# Nanobody variants against a Dyadobacter glyoxalase

Target, glyoxalase from Dyadobacter: MSENTEILLSLRPVIETEPAINPSEKFQNETLRPILKFQNDTLIRVVRQYAFNRKTKLSQLTEADKKLYITNVLRQDIKLHSLLKGIVIGHFTEEEWLIYIAHEADVNRRISNLILQRLLSNLAEL

Starting nanobody, numbered sequentially along the chain: QVQLVETGGGLVQPGGSLRLSCTASGFSFRLYKTTWYRQAPGKQRELVAVIYGLKGETNYTDSVRGRFTISRDNTKNMVYLQMNSLKPEDTAVYYCNVAVSLSWGQGTQVTVSS

Modelled complex:
């Protein structure tokens, strides 16, 4: 047992989850949502710095313009998107890694959707 | 691969008690959340009780609170569900599941009948 496993799990908030029928929904609820909650501020900081480096004054945009900006940069900038996904994936235990590679396409899609949803639900912080 | 086996089900009269056991290979119950679910005929699976990993906090669905107790023995790597004051509506197949398992076991049948 890796000593890293216990440390990674200890960082995660306890989140009430509903029963899941399919494996990818279970992984989303049991692994992805707690990690995203723990890393909420980091995801926000990365996007804010990204915009700053590109001379976009994100805090001065309307909510509608912030939504559009975030949606577009995550869709179009593969490096930014990969960085944000890496923040989540870097928290996987060995057991979670094995689940991830077994369902990689679906889990990647879920990671991407959850990152976007979390950023869009935190527009005031951007 | 995570493998889970549920045992301890049976036929019991209303007001009776049963203790279900969940045994596992391939992971540690101490580290990962374990949940007991149940499924009655024609109904969806529902959460019954949960024991969280590291700290061992527990929670229950309202219909079993005070009657059922989830517990864990880290030395034996086992999780239990003590079911007291059983009612006909508790009749179901009971499953244990862990955060890192992608499949359901066979479950164990609990039947509460007068």
């Amino acid at each position: 047992m890796s000593e890293n496993t216990e440390i990674l799990l200890s960082l995660r908030p306890v989140i009430e989850t509903e029963p899941a029928i399919n494996p990818s929904e279970k992984f989303q609820n049991e692994t992805l949502r707690p990690i995203l909650k723990f890393q909420n501020d980091t995801l926000i900081r990365v996007v804010r710095q990204y915009a700053f480096n590109r001379k976009t004054k994100l805090s001065q945009l309307t909510e509608a313009d912030k939504k559009l900006y975030i949606t577009n940069v995550l869709r179009q900038d593969i490096k930014l998107h990969s960085l944000l996904k890496g923040i989540v994936i870097g928290h996987f235990t060995e057991e979670e890694w094995l689940i991830y590679i077994a369902h990689e396409a679906d889990v990647n899609r879920r990671i991407s959707n959850l990152i976007l949803q979390r950023l869009l639900s935190n527009l005031a912080e951007l | 691969q995570v493998q889970l086996v549920e045992t301890g089900g049976g036929l019991v009269q209303p007001g009776g008690s049963l203790r279900l056991s969940c045994t596992a290979s391939g992971f540690s119950f101490r580290l990962y959340k374990t949940t007991w679910y149940r499924q009655a005929p024609g109904k969806q699976r529902e959460l019954v009780a949960v024991i969280y990993g590291l700290k061992g906090e527990t929670n229950y669905t309202d219909s079993v609170r005070g009657r059922f107790t989830i517990s864990r023995d880290n030395t034996k790597n086992m999780v239990y569900l003590q079911m007291n004051s059983l009612k006909p509506e508790d009749t179901a197949v009971y499953y244990c599941n862990v955060a890192v398992s992608l499949s359901w076991g066979q479950g164990t049948q609990v039947t509460v009948s007068s």

All structures and outcomes are computed rather than measured, with differences in binding reflecting how a structure prediction model rates each variant's interface.

## Contacts across the three CDRs

The first variant changes the nanobody's L to I at position 31 and L to F at position 102, and is predicted to bind worse. Originally, L31 in CDR1 rests against target M1 and E6, and L102 in CDR3 against target P23 and I99. Both replacements are hydrophobic but differently shaped, which may spoil the fit. The model cannot place this variant reliably, so the starting design remains the incumbent.

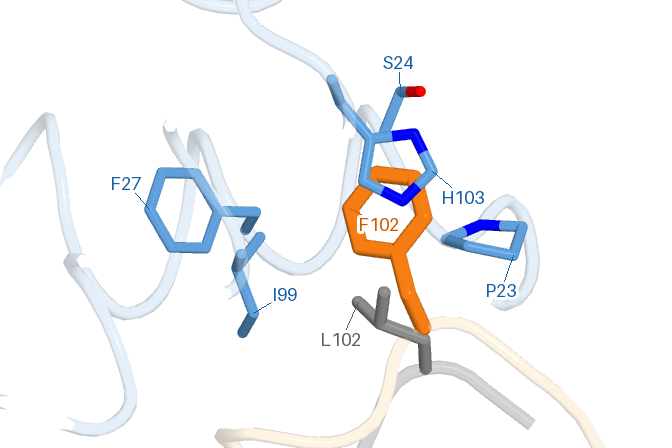
L to F at position 102 near target P23, I99 and H103, with the old side chain gray, the new one orange and target residues blue. Throughout, dashed lines are the polar contacts of just the one model drawn; a bond that most other predictions lack is treated as absent in the text.

Changing K to P at position 33 and A to G at position 99 is predicted to destabilize the complex. Binder K33 forms a salt bridge with target E30, which binder A99 also touches. Proline removes the charge and glycine the methyl group, so either could loosen the hold on E30, although no dependable structure emerges.

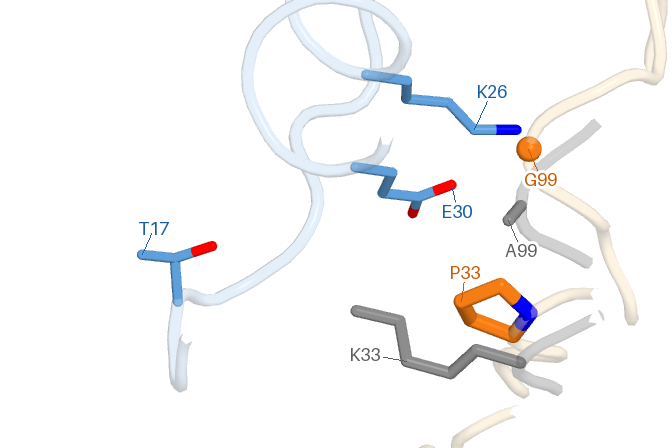
K to P at position 33 and A to G at position 99, with target T17, K26 and E30.

With Y to I at position 52 and S to T at position 101, the modelled interface deteriorates. Binder Y52 in CDR2 lies against target V14, while the backbone of binder S101 hydrogen-bonds to target K26. Losing the ring or adding a branch beside that backbone might be responsible, but the variant's placement is too uncertain to tell.

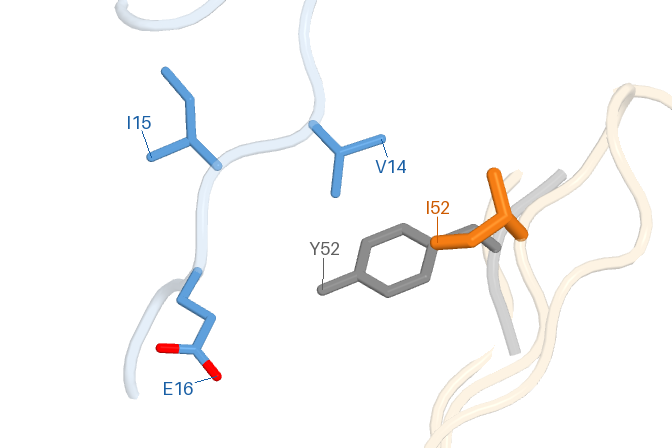
Y to I at position 52, with target V14, I15 and E16.

Pairing L to M at position 31 with V to A at position 98 leaves predicted binding about the same. The flexible M31 reaches target T5 and L9 as well as M1 and E6. Binder A98 keeps the hydrogen bond to target K26, as expected for a backbone contact, while binder V100 trades target E95 for I99. Neither change is kept.

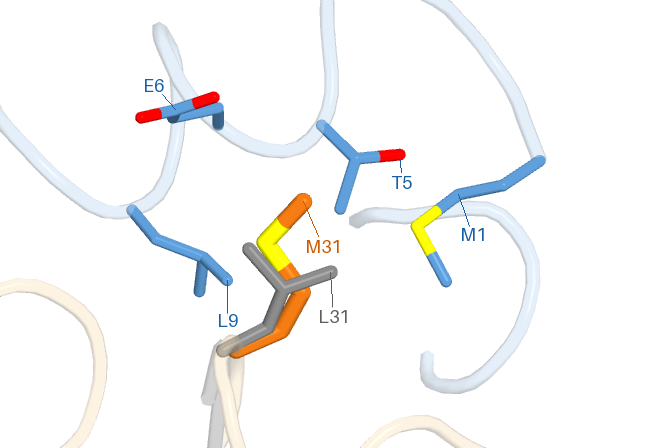
L to M at position 31, with target M1, T5, E6 and L9.

Next, K to Y at position 33 and V to A at position 100 are together predicted to weaken binding. Tyrosine cannot reproduce the salt bridge to target E30, and alanine offers less surface than valine to target E95. Both are plausible costs, though the model settles on no clear arrangement.

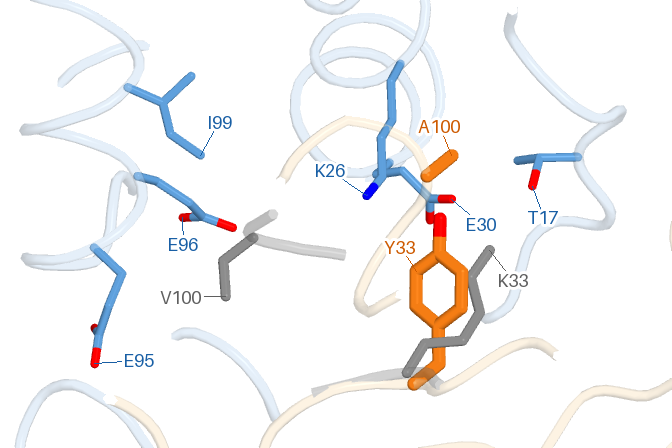
K to Y at position 33 and V to A at position 100, laid onto the earlier design's pose near target E30 and E95.

## CDR3 and the helix bearing target E95 and I99

A variant with R to Y at position 30 and V to I at position 100 is predicted to bind better. In CDR1, the arginine's salt bridge to target E6 gives way to a tyrosine that both hydrogen-bonds to E6 and lies against it. Binder I100, one carbon larger than valine, spans target E95 and I99, and binder L31 gains target T5 and L9. Broader packing may explain the gain, though neither change can claim it alone. This variant becomes the incumbent.

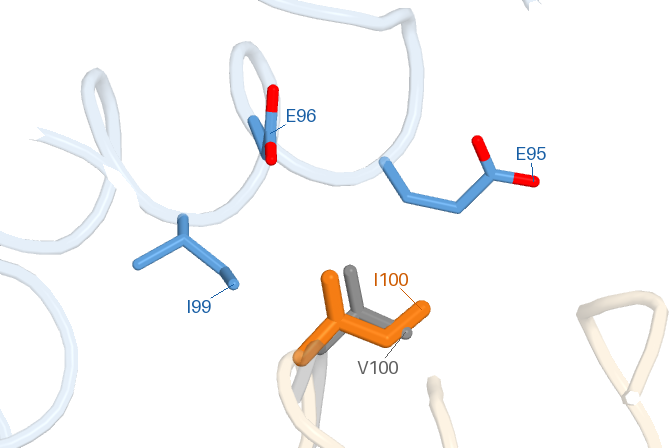
V to I at position 100, with target E95, E96 and I99.

On its own, L to I at position 102 is predicted to weaken binding sharply. The incumbent's leucine contacts target P23, I99 and H103, whereas the variant has no reliable docked position. Moving the branch toward the backbone may disturb the fit in this particular background.

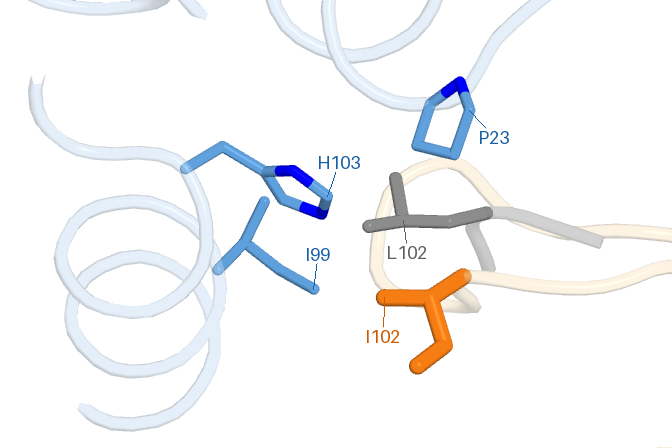
L to I at position 102, with target P23, I99 and H103.

The modelled interface also deteriorates greatly with I to L at position 100. Binder I100 covers target E95 and I99, and with leucine the model is unsure where the nanobody sits. Since the two residues are isomers, shape or backbone preference probably matters here beyond hydrophobicity.

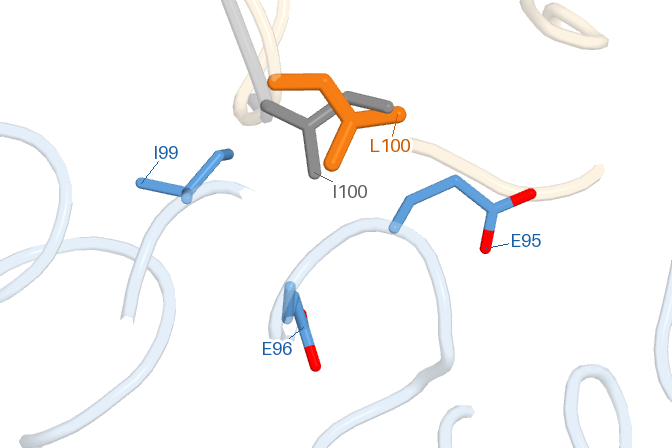
I to L at position 100, with target E95, E96 and I99.

Changing A to H at position 99 is predicted to stabilize the complex. Alanine merely touches target E30. Histidine keeps that contact and adds hydrogen bonds to the E30 backbone and to target T31 and E96. Its ring can both donate and accept hydrogen bonds, which seems to suit this polar site between two target helices. H99 joins Y30 and I100 in the incumbent.

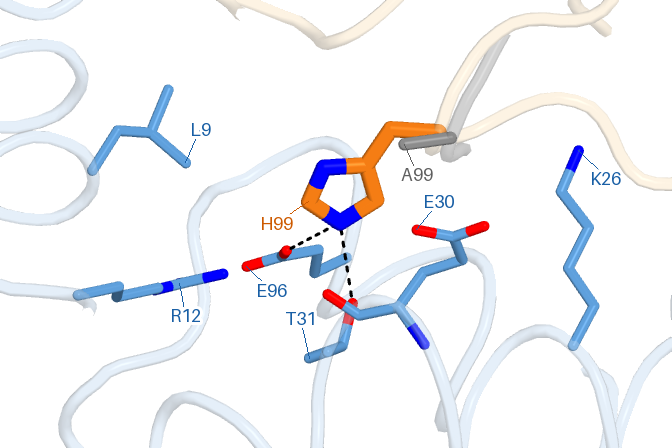
A to H at position 99, with target K26, E30, T31 and E96.

## CDR1 and the helix bearing target K26 and E30

Combining L to K at position 31 with K to Y at position 33 is predicted to make binding much worse. The incumbent's L31 nestles against target M1, T5, E6 and L9, and its K33 hydrogen-bonds to target T17 besides pairing with E30. The variant, which cannot be placed with confidence, puts a charge at a packing position and removes one from a salt bridge.

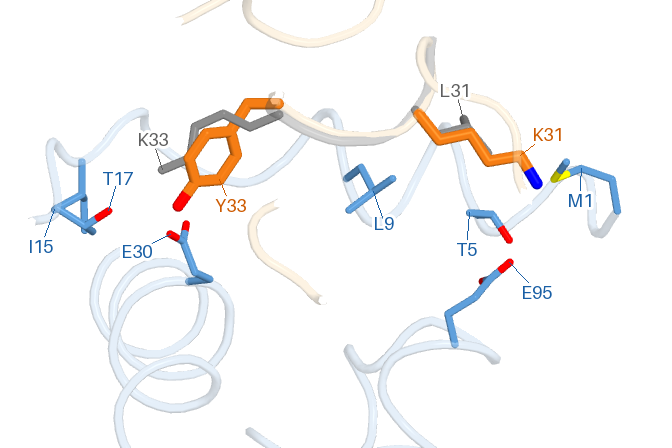
L to K at position 31 and K to Y at position 33, laid onto the earlier design's pose near target M1, L9, T17 and E30.

A large loss of binding is predicted for L to R at position 31 with H to L at position 99. Arginine brings a charge to the partly nonpolar patch around target L9, while leucine cannot make the histidine's hydrogen bonds to target E30, T31 and E96. Either mismatch could contribute, and no trustworthy structure is available to examine.

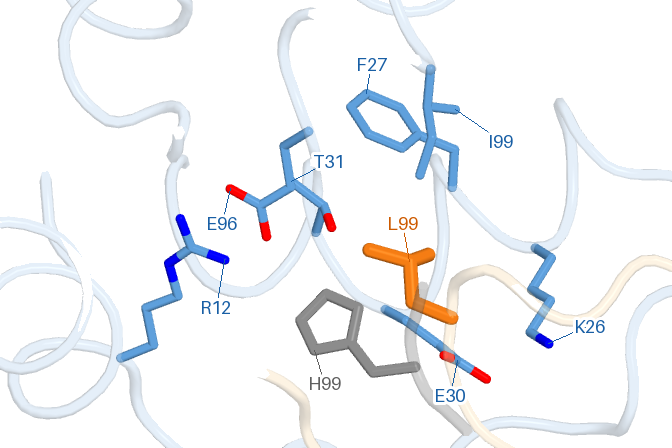
H to L at position 99, with target E30, T31 and E96.

Together, L to I at position 31 and N to M at position 97 are predicted to destabilize the complex severely. Binder I31 retains target M1, T5 and L9 but loses E6, and binder Y30 stops packing against E6 too. In CDR3, M97 only leans on target K26, where asparagine made a hydrogen bond. These losses apparently outweigh a new bond from the backbone of binder H99 to K26.

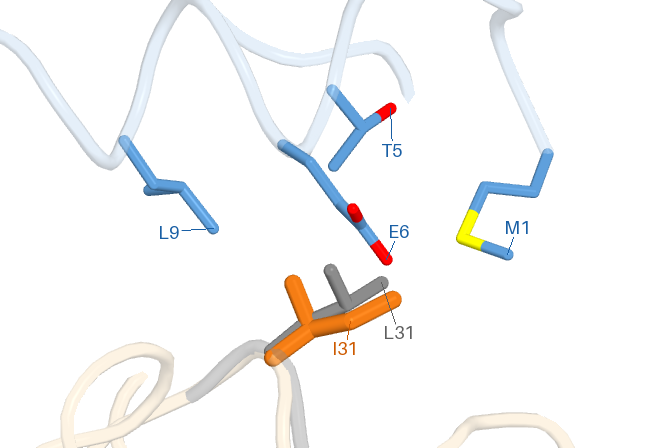
L to I at position 31, with target M1, T5, E6 and L9.

With N to D at position 97 and L to I at position 102, the modelled interface improves. Binder D97 turns the hydrogen bond to target K26 into a salt bridge, and binder S101 gains another hydrogen bond to that lysine. Binder I102 touches target P23 and I99, as leucine does in the incumbent, while binder L31 loses target M1. Charge pairing is an appealing explanation, since I102 alone was unfavorable earlier, but that background lacked H99 and D97 is never tested alone. Both changes are carried forward.

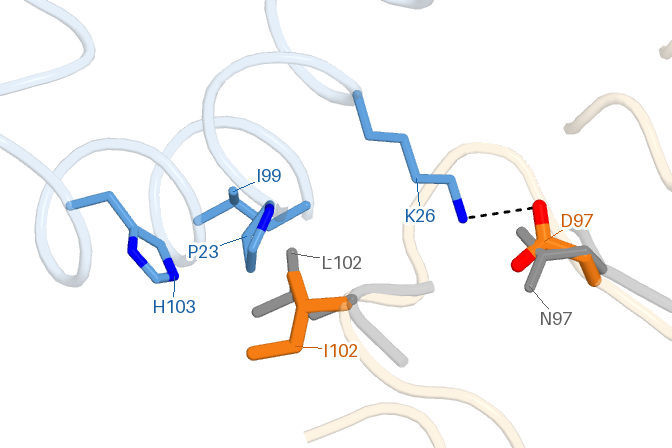
N to D at position 97 and L to I at position 102, with target P23, K26 and I99.

The single change Y to K at position 32 is predicted to bind far worse. Binder Y32 packs against target L9 and E95 and hydrogen-bonds to T93 and E95. Lysine might in principle pair with the glutamate, yet the model finds no convincing complex. The combination of a rigid ring and a hydroxyl appears to matter more than complementary charge.

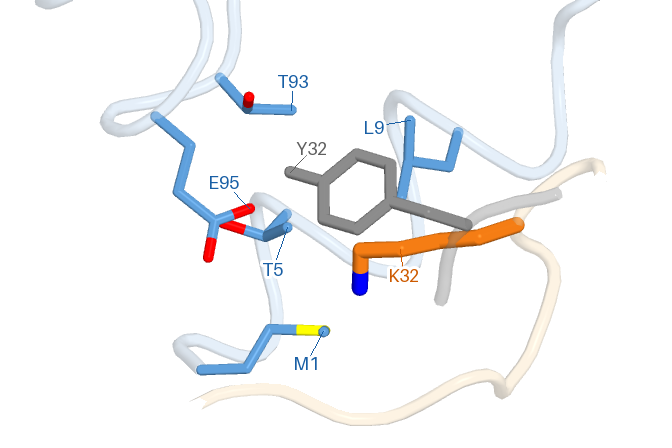
Y to K at position 32, with target L9, T93 and E95.

## Contacts around target T17, S10 and I99

Predicted binding weakens markedly with K to L at position 33 and I to F at position 102. Leucine lacks the amino group that engages target T17 and E30, and phenylalanine may be too bulky beside target P23 and I99. The docking is unresolved, so both reasons are tentative.

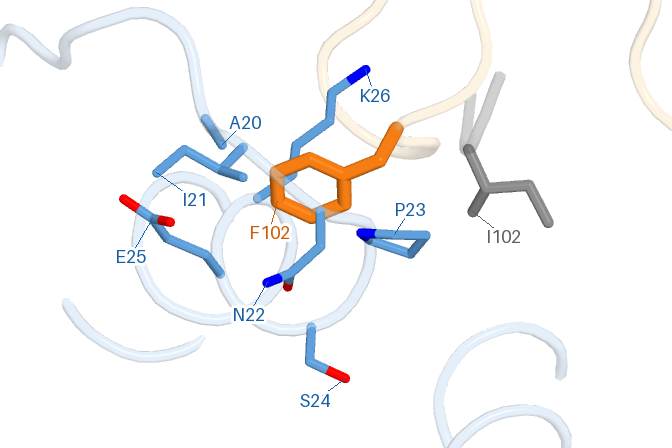
I to F at position 102, laid onto the earlier design's pose near target N22, P23 and K26.

Changing K to P at position 33 and I to V at position 100 is predicted to destabilize the complex greatly. Proline forfeits the same polar contacts and constrains the CDR1 backbone, while valine shortens the side chain that spans target E95 and I99. Again the model offers no firm placement.

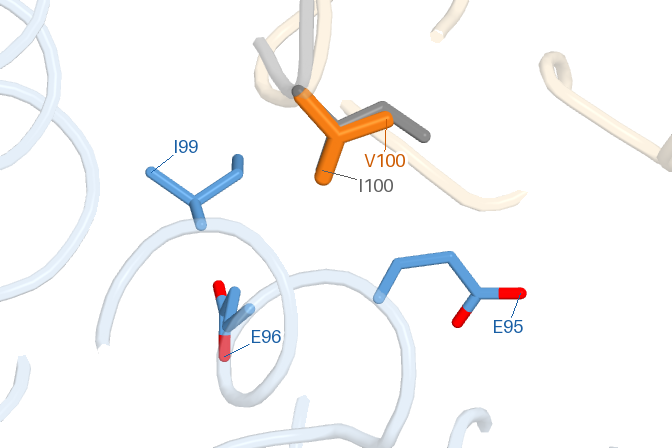
I to V at position 100, with target E95, E96 and I99.

In CDR2, L to I at position 54 with N to L at position 59 gives a variant predicted to bind worse. Binder I54 meets target E6, L9 and S10 just as leucine does, and position 59 only grazes target E16 before and after. The contacts do not explain the decline.

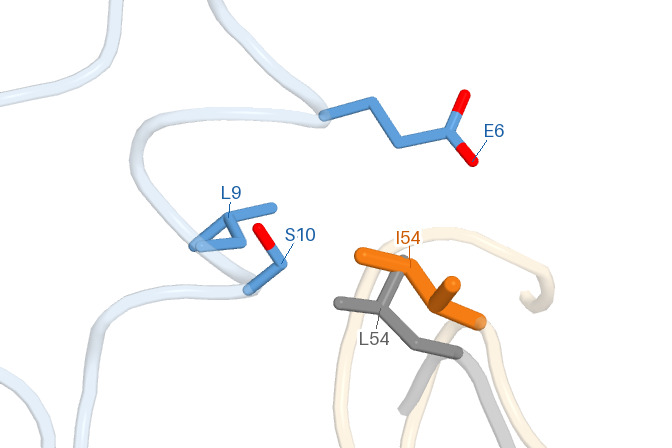
L to I at position 54, with target E6, L9 and S10.

For F to L at position 27 with I to L at position 100, the modelled interface deteriorates substantially. Binder F27 in CDR1 brushes target E95, whereas L27 has no consistent partner. Binder L100 still reaches target E95 and I99, but binder Y32 loses its packing on E95 and binder I102 loses I99. Binder D97 also comes close to the like-charged target E30. The cost may therefore lie in disturbed neighbors, consistent with the earlier result for L100 alone.

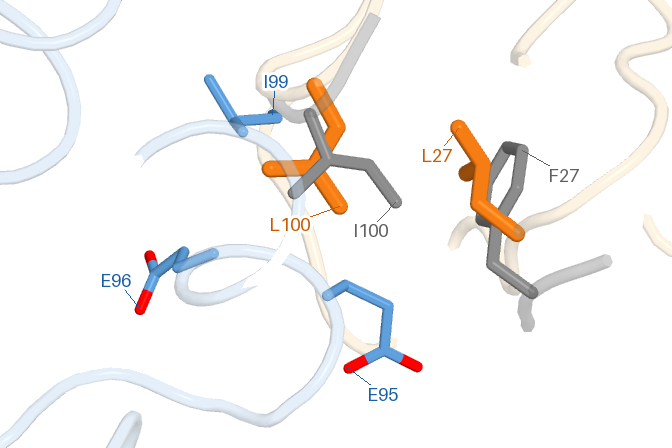
F to L at position 27 and I to L at position 100, with target E95, E96 and I99.

## The whole interface

The best design carries Y30, D97, H99, I100 and I102. It is predicted to bind far better than the start, with moderate confidence in the modelled interface.

Final nanobody: QVQLVETGGGLVQPGGSLRLSCTASGFSFYLYKTTWYRQAPGKQRELVAVIYGLKGETNYTDSVRGRFTISRDNTKNMVYLQMNSLKPEDTAVYYCDVHISISWGQGTQVTVSS

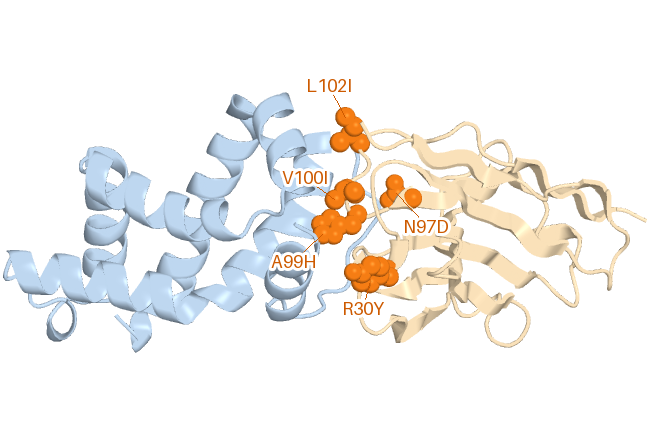
The final complex, with the target pale blue, the binder pale orange and side chains that differ from the start as orange spheres.

The predictions favor a polar cluster around target K26 and E30: an acidic residue at binder position 97, lysine at 33, histidine at 99, and backbone hydrogen bonds from 98 and 101. They also favor tyrosine at 32, linking target L9, T93 and E95. Single changes directly support H99 and Y32, while the case for D97 and K33 rests on paired changes.

Around this cluster, the predictions favor closely fitted packing: isoleucine at binder position 100 against target E95 and I99, a medium aliphatic residue at 102 against P23 and I99, and leucine, or perhaps methionine, at 31 against T5, E6 and L9. Binder Y30, Y37, Y52 and L54 complete the surface at target E6, P19, V14 and the L9–S10 patch, respectively.

The substitutions to avoid in these models are lysine at 32 and leucine at 100 and, on weaker paired evidence, positive charge at 31, loss of charge at 33, nonpolar replacements at 97 or 99, and phenylalanine at 102. Even leucine and isoleucine should not be assumed interchangeable, and the predicted effect of a swap can depend on the rest of the loop.